# A nanobody on the strands of a HIRAN domain

The surface this nanobody covers is a set of β-strands and their neighboring loops on a HIRAN domain-containing protein from Coriobacteriia. Aromatic and aliphatic side chains lie among acidic and basic ones. All structures and binding effects described here are computed, not measured in a laboratory.

Target sequence: MECRTRYIADFDIAGMRYWDGATVLSALKVGEGLSLVAESDNAADPDAVAIYRDGVKLGYVPRSENGIVSQLLHFGHRDVLECRILKVDPAADTWKQVRVGLYVTDKTAGK

Starting nanobody: DVQLVESGGGLVQPGGSLRLSCAASESIDDILLIAWYRQGPGEQRELVAVISSLGYTNYADSVKGRFTISRDNAKNMVYLLMSNLRPEDTAVYYCNRALREPWGQGTQVTVSS

Computed backbone of the complex, before any changes:
């Protein structure tokens, strides 16, 4: 069975200055995979989706982009979502330092 | 589905240059990450270079300053320009969508000592 991949969106990680992202910025690399975690109990935004690296919260999927991702996670489709780093720029303003891409992929091979 | 086919390998002398090509069967506009890997005899496959859809790159320390990855979305091609080649660069080189199965057949690069 062939692996299929479809682009969803790309964006800068939101809120990095408020979380532990600054502590790991120098270790982030283009191409690295990150974890998406729905925060359905987030009072400010029930569609909030946090972005993690090895248990370290980096920030969030921007509100303008989180709708489809939140829905996919809500229905348990975590395994078909990939979040990968497209840009790391430590010299940029904090809201522009890390850009990621999201896509859905066929996790195939009977799973 | 997008297939990536490697070509351009060959025999080259130390200090020489070689350009590898990665031809995609479909548009690469939506492929966020494309990377070159290599595997020497009896070794594990290792990342050589990666390029994002935004043109940002990352290189293995062993090839920084000598290798350049680039992409040409209009031609559905990704390239690896290898300069100042060393015997240690001898390997089968693979183009892939960042660790995704299946791997292609690769293209052999041999740097004669």
């Amino acid at each position: 069975m062939e692996c299929r991949t479809r682009y969803i969106a790309d964006f800068d990680i939101a809120g990095m200055r408020y979380w532990d992202g600054a502590t790991v910025l120098s270790a982030l690399k283009v191409g690295e995979g990150l974890s998406l975690v729905a925060e359905s109990d987030n009072a400010a935004d029930p569609d909030a989706v946090a972005i993690y690296r090895d248990g370290v919260k980096l920030g969030y999927v921007p509100r303008s982009e989180n709708g489809i991702v939140s829905q996919l996670l809500h229905f348990g489709h975590r395994d078909v979502l990939e979040c990968r780093i497209l840009k790391v720029d430590p010299a940029a303003d904090t809201w522009k330092q890390v850009r990621v891409g999201l896509y859905v992929t066929d996790k195939t091979a009977g799973k | 589905d997008v297939q990536l086919v490697e070509s351009g390998g060959g025999l080259v002398q130390p200090g020489g240059s070689l350009r590898l090509s990665c031809a995609a069967s479909e548009s690469i506009d939506d492929i966020l990450l494309i990377a070159w890997y290599r595997q020497g005899p009896g070794e594990q496959r290792e990342l050589v270079a990666v390029i994002s859809s935004l043109g940002y790159t990352n290189y293995a320390d062993s090839v920084k300053g000598r290798f350049t990855i680039s992409r040409d979305n209009a031609k559905n091609m990704v390239y690896l320009l290898m300069s100042n080649l060393r015997p240690e660069d001898t390997a089968v080189y693979y183009c892939n969508r960042a660790l995704r199965e299946p791997w292609g057949q690769g293209t052999q690069v041999t740097v004669s000592s």

Residues are numbered sequentially along each chain, not by an antibody scheme. At the outset, the binder's CDR1 rests on the target's Tyr7, Gly31, Arg84, Leu86 and Tyr103. CDR2 spans target residues Lys29, Val30, Leu86, Lys87 and Arg99, while CDR3 reaches Thr5, Glu82 and Tyr103. Each mutant is made from, and compared with, the working design, meaning the best so far.

## Around the target's Leu86 and Glu82

With Ser52Thr/Ala98Val/Arg100Glu in place, predicted binding falls sharply. In the starting binder, Ser52 hydrogen-bonds to the backbone of target Leu86, and Ala98 grazes target Arg84. Arg100 hydrogen-bonds to target Thr5 and forms a salt bridge with Glu82. A glutamate there could repel Glu82, but the mutant has no reliable pose, and the three mutations cannot be judged separately.

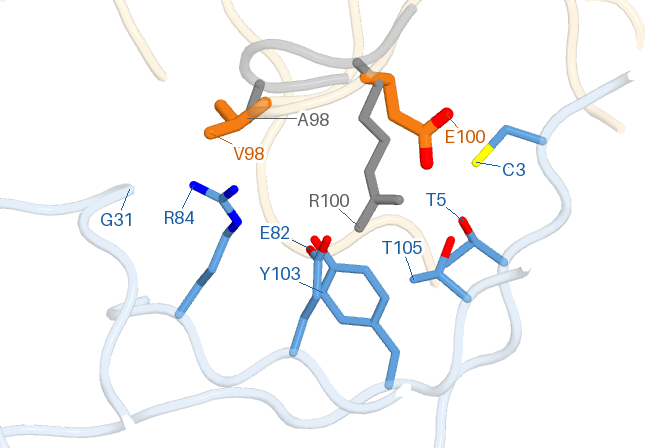
Arg100Glu and Ala98Val, overlaid on the earlier pose near target Thr5, Glu82 and Arg84, with old side chains gray, new ones orange and target residues blue. These views use one predicted model apiece and draw its polar contacts as dashes; only those that persist from model to model count as bonds in the text.

For the binder carrying Leu33Phe, association is predicted to be strongly disfavored relative to the working design. Leu33 nestles against the target's Gly31, Arg84 and Leu86, whereas the phenylalanine mutant cannot be placed with confidence. A larger, rigid ring probably does not fit the space that leucine fills.

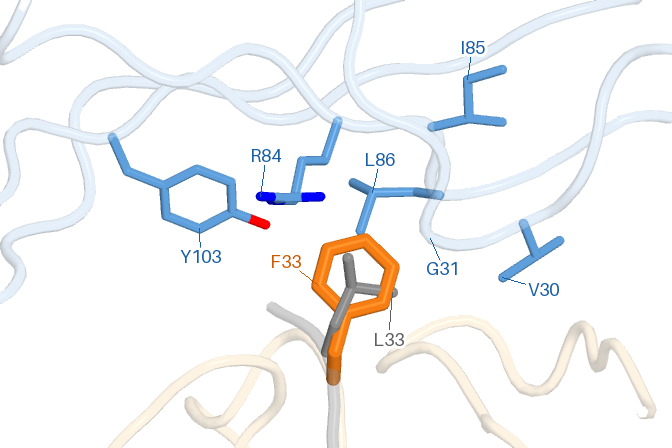
Leu33Phe beside target Gly31, Arg84 and Leu86.

The takeaway for Ser52Thr alone is that modelled binding deteriorates greatly. Threonine keeps the hydroxyl that serine offers to the backbone of target Leu86, yet no convincing complex emerges. Its extra methyl group may crowd this close approach. This mutation would by itself suffice to explain the first mutant's result.

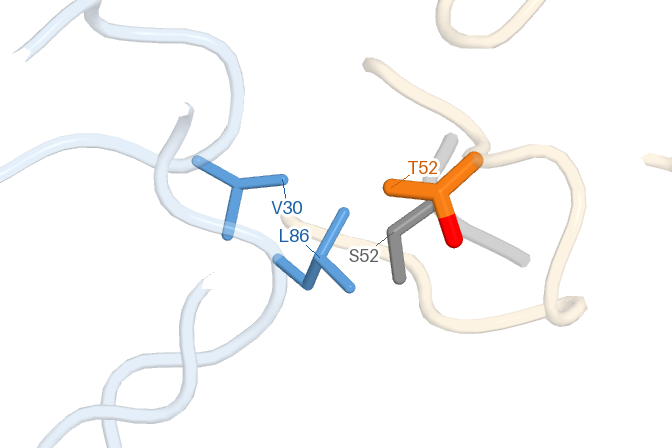
Ser52Thr beside target Val30 and Leu86.

The Asp30Tyr/Ser52Trp/Arg100Tyr mutant shows far poorer predicted binding. The binder's Asp30 has no steady contact to lose, but the other mutations remove the Ser52 hydroxyl and the Arg100 salt bridge, and the pose becomes uncertain. Since even threonine is poorly tolerated at position 52, tryptophan is a natural suspect.

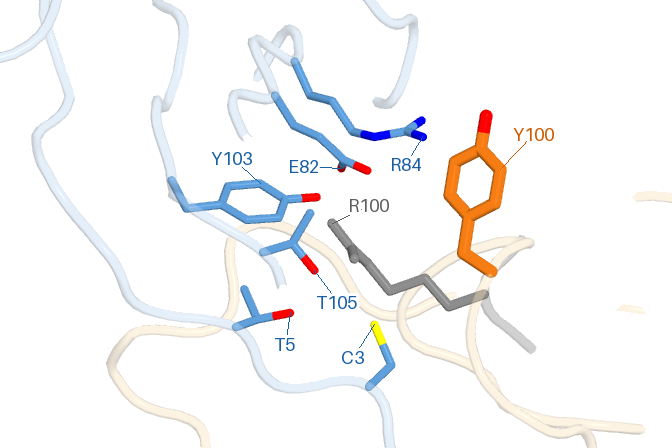
Arg100Tyr, overlaid on the earlier pose near target Thr5, Glu82 and Arg84.

For Arg100Tyr on its own, the computed call is a large improvement. Tyr100 gives up arginine's hydrogen bond and salt bridge and lies against target Cys3, while the binder's Leu99 gains packing on target Thr5, Glu82 and Arg84. Arg100 also sat near the like charge of Arg84, so relief of that repulsion and better seating of Leu99 plausibly outweigh the lost bonds. The preceding mutant's loss therefore points to its other mutations. Arg100Tyr enters the working design.

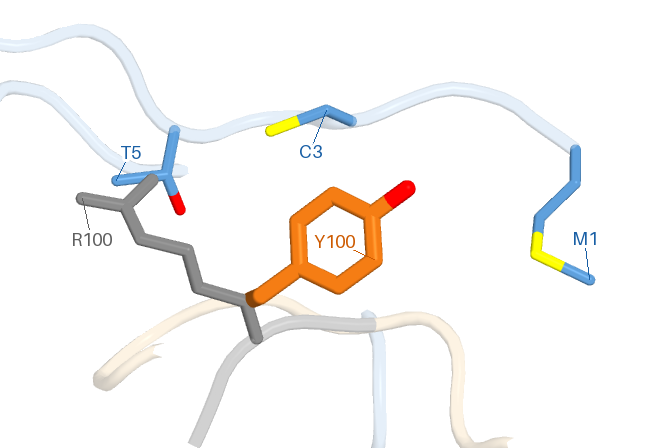
Arg100Tyr near target Met1, Cys3 and Thr5, with the old binder overlaid on the new pose.

## The CDR2 face and the target's amino terminus

With Leu54Trp/Thr57Leu/Asn58Leu, binding is expected to drop steeply. In the working design, Leu54 touches target Lys87 and Arg99, Thr57 brushes Val30, and Asn58 rests on Lys29 and Val30. The mutant settles into no dependable pose. Added hydrophobic bulk may suit this partly charged surface poorly, though no single mutation can be blamed.

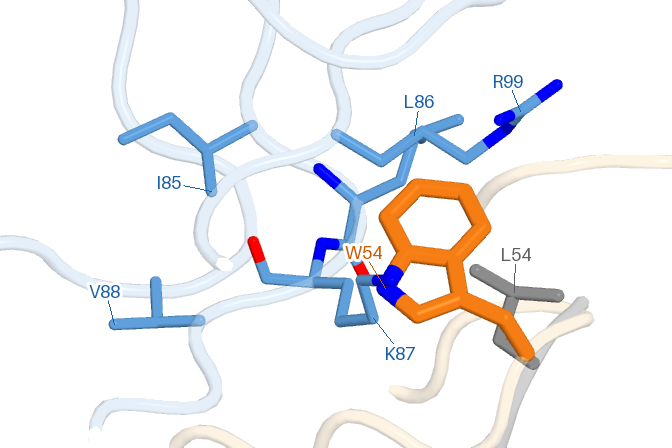
Leu54Trp, overlaid on the earlier pose near target Lys87 and Arg99.

For the binder carrying Ser52Glu/Asn58Tyr/Leu99His, modelled association is much less favorable than for the working design. Besides altering Ser52 and Asn58, it replaces Leu99, which makes a backbone hydrogen bond with target Thr5 and packs on Thr5, Glu82, Arg84 and Tyr103. With so much disturbed and no trustworthy pose, the cause remains unresolved.

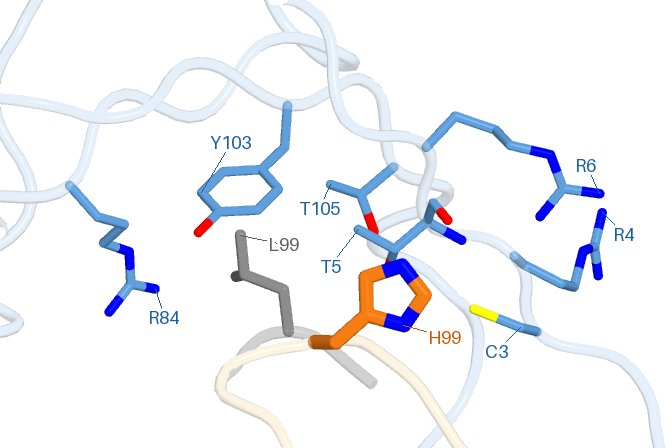
Leu99His, overlaid on the earlier pose near target Thr5, Arg84 and Tyr103.

The takeaway for Glu101Thr is that predicted binding holds about steady. The binder's Glu101 only skims target Arg4, and threonine leans on target Cys3 instead. Trading one peripheral contact for another seems to matter little, and the mutation is not adopted here.

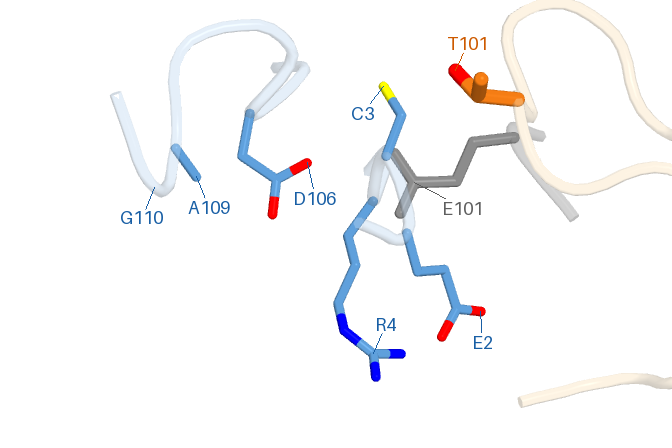
Glu101Thr beside target Glu2, Cys3 and Arg4.

The Ser52Gly/Tyr56Ser/Asn58Lys mutant shows much poorer computed binding. It strips away the Ser52 hydroxyl and the Tyr56 ring, which lies on target Lys87 and Asp89, and introduces a positive charge where Asn58 meets target Lys29. Any of these could explain why its placement is unclear.

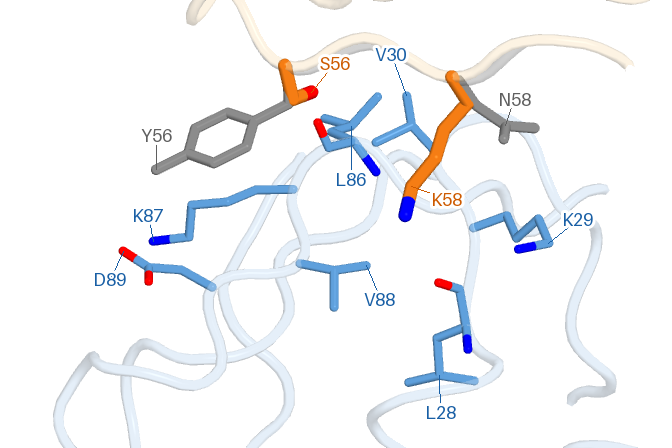
Asn58Lys and Tyr56Ser, overlaid on the earlier pose near target Lys29, Val30, Lys87 and Asp89.

For Tyr56Glu, the predicted call is weaker binding. Tyrosine packs on target Lys87 and Asp89 and hydrogen-bonds to the latter, while glutamate retains only the packing on Lys87. No salt bridge to that lysine appears. A neutral ring that can donate a hydrogen bond seems better matched to this mixed-charge patch.

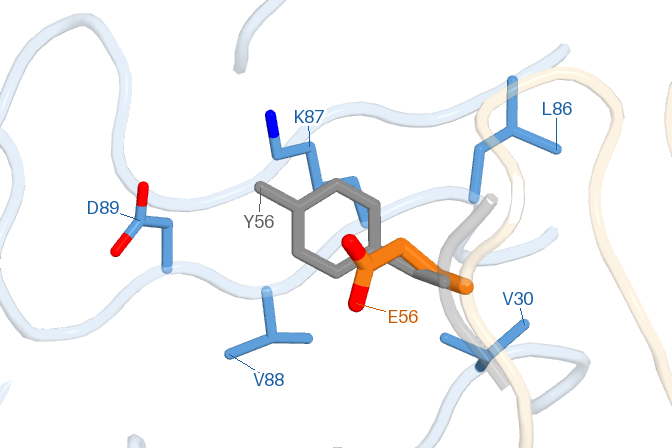
Tyr56Glu beside target Lys87 and Asp89.

## CDR3 against the target's Thr5, Arg84 and Tyr103

With Leu99Arg in the binder, predicted binding falls. Like leucine, arginine packs on target Glu82, Arg84 and Tyr103. It also hydrogen-bonds to Thr5 and adds a salt bridge with Glu82, while the binder's Tyr100 gains contact with Thr5. However, the new charge sits close to target Arg84. As at position 100, that repulsion may cost more than the salt bridge returns.

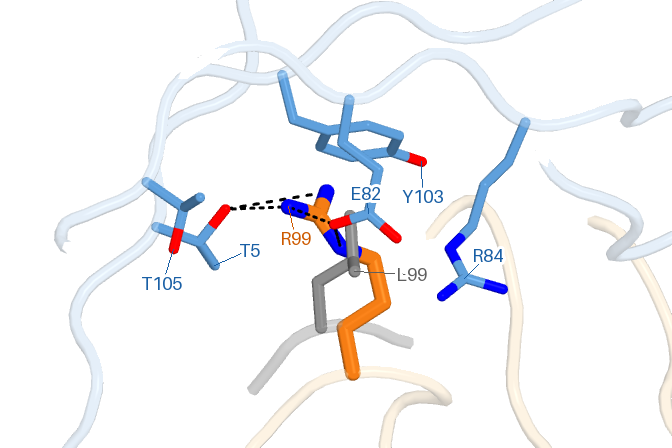
Leu99Arg among target Thr5, Glu82, Arg84 and Tyr103.

For the binder carrying Ile34Leu/Ala98Met/Glu101Thr, association is predicted to be favored over the working design. Met98 reaches target Gly31, where alanine had no steady contact, and Thr101 packs on target Cys3 and hydrogen-bonds to its backbone. Tyr100 takes over the packing on target Thr5 from Leu99, while position 34 stays out of steady contact. Glu101Thr alone was neutral, so the gain probably needs one or both of its companions, but neither is isolated. All three are carried forward.

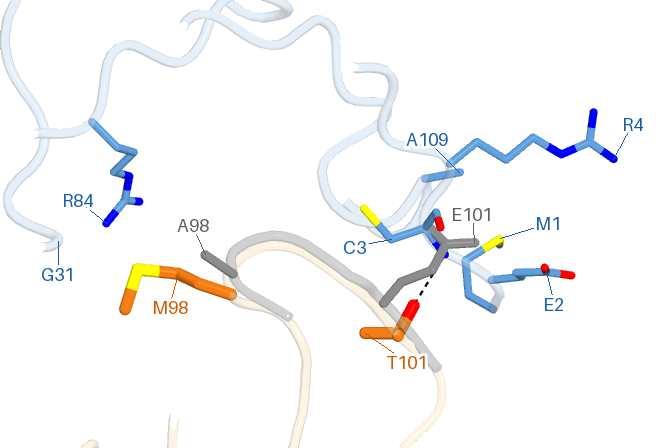
Glu101Thr and Ala98Met near target Cys3, Gly31 and Arg84.

The takeaway for Leu99Phe is a large deterioration in modelled binding. Phenylalanine touches target Thr5, Arg84 and Tyr103, but loses leucine's packing on Glu82 and the backbone hydrogen bond with Thr5. The ring probably displaces the main chain, suggesting that shape matters here as well as hydrophobicity.

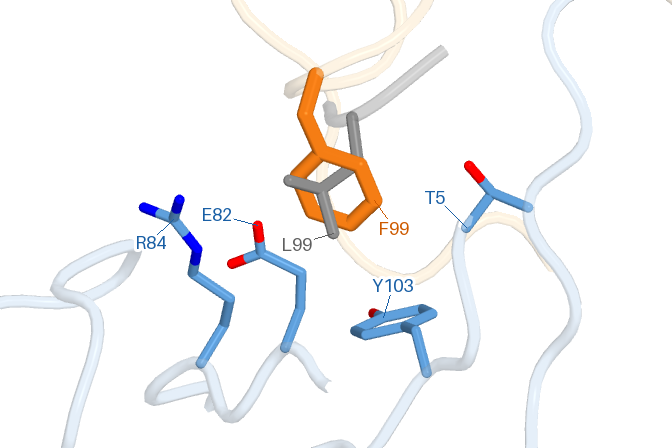
Leu99Phe among target Thr5, Glu82, Arg84 and Tyr103.

The Leu32Glu/Thr101Tyr/Pro102Thr mutant shows essentially unchanged predicted binding. Glu32 preserves leucine's packing on target Tyr7, Leu86 and Tyr103, but faces Asp10 as a like charge. Tyr101 loses the contacts with target Cys3, and Thr102 loses proline's faint touch on Glu2. The contacts do not explain why these apparent losses cost so little. The working design stays as it is.

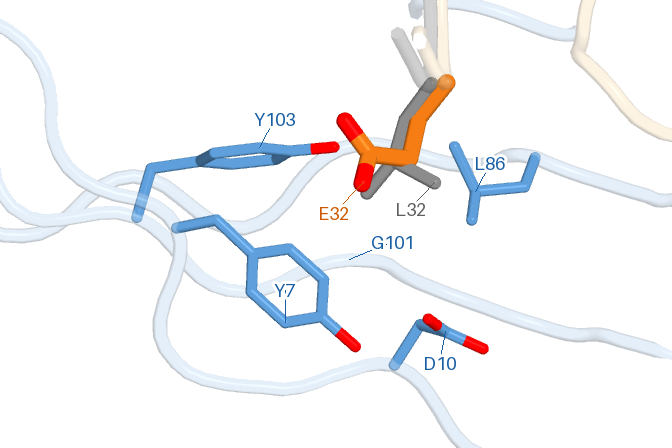
Leu32Glu near target Tyr7, Asp10, Leu86 and Tyr103.

For Leu99Thr, the computed call is weakened binding. Threonine keeps the backbone hydrogen bond with target Thr5 and packs on Thr5 and Tyr103, but no longer reaches Glu82 or Arg84. Elsewhere, the binder's Tyr100 leaves Thr5 and Leu54 gains contact with target Arg99. The hydrogen bond alone seems insufficient when the side chain is too short to fill the site.

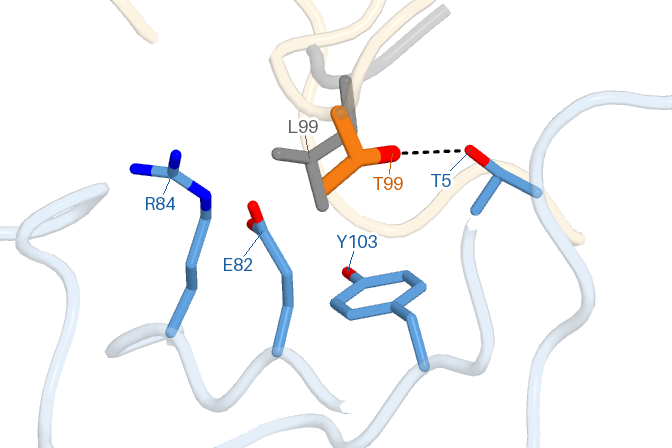
Leu99Thr among target Thr5, Glu82, Arg84 and Tyr103.

With Asp29Ser/Met98Gln/Leu99Gly, binding is predicted to decline. The binder's position 29 has no steady contact before or after, Gln98 replaces packing on target Gly31 with a hydrogen bond to its backbone, and Gly99 loses all of leucine's contacts. New hydrogen bonds join binder Arg97 to target Thr5 and binder Tyr100 to target Glu82, and Leu54 meets target Arg99, yet these do not compensate. Losing leucine is a likely contributor, given the single mutants at that position.

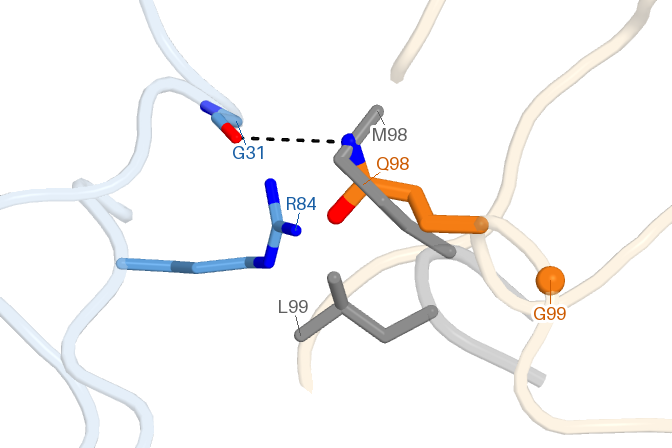
Leu99Gly and Met98Gln near target Gly31 and Arg84, with the old binder overlaid on the new pose.

## The assembled interface

The best design overall carries Ile34Leu/Ala98Met/Arg100Tyr/Glu101Thr. It is predicted to bind far better than the starting nanobody, with a confidently modelled interface.

Final nanobody: DVQLVESGGGLVQPGGSLRLSCAASESIDDILLLAWYRQGPGEQRELVAVISSLGYTNYADSVKGRFTISRDNAKNMVYLLMSNLRPEDTAVYYCNRMLYTPWGQGTQVTVSS

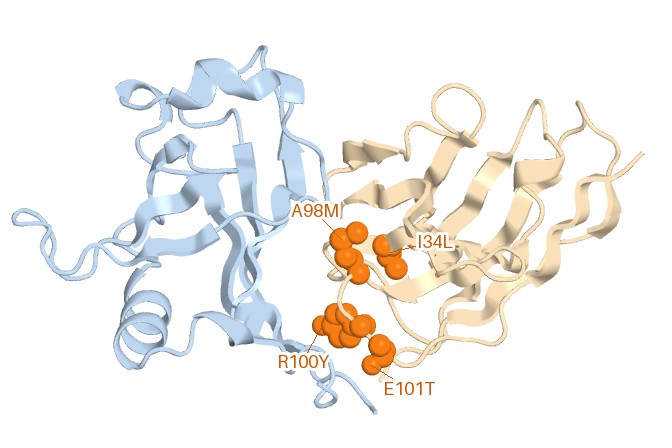
The whole final complex, with the target pale blue, the binder pale orange and side chains that differ from the start as orange spheres.

## What this target wants

The predictions favor a closely fitted core. Binder position 33 suits leucine against target Gly31, Arg84 and Leu86. Position 52 suits serine, small and able to hydrogen-bond to the backbone of target Leu86; every mutant altering it fares far worse. Position 99 suits leucine, which covers target Glu82, Arg84 and Tyr103 while preserving a backbone hydrogen bond with Thr5. Aromatic, basic and shorter replacements there all lower predicted binding.

At binder position 100, the models prefer neutral tyrosine to arginine, and at 56 they prefer tyrosine to glutamate beside target Lys87. Met98 against target Gly31 is favored as part of a group with Leu34 and Thr101. Leu54 and Asn58 complete the CDR2 face, though neither is tested alone. Binder positions 32, 101 and 102 appear more forgiving, at least when changed together.

The changes to avoid are extra bulk at binder positions 33, 52 and 99, and positive charge near target Arg84, even when it brings a salt bridge with Glu82.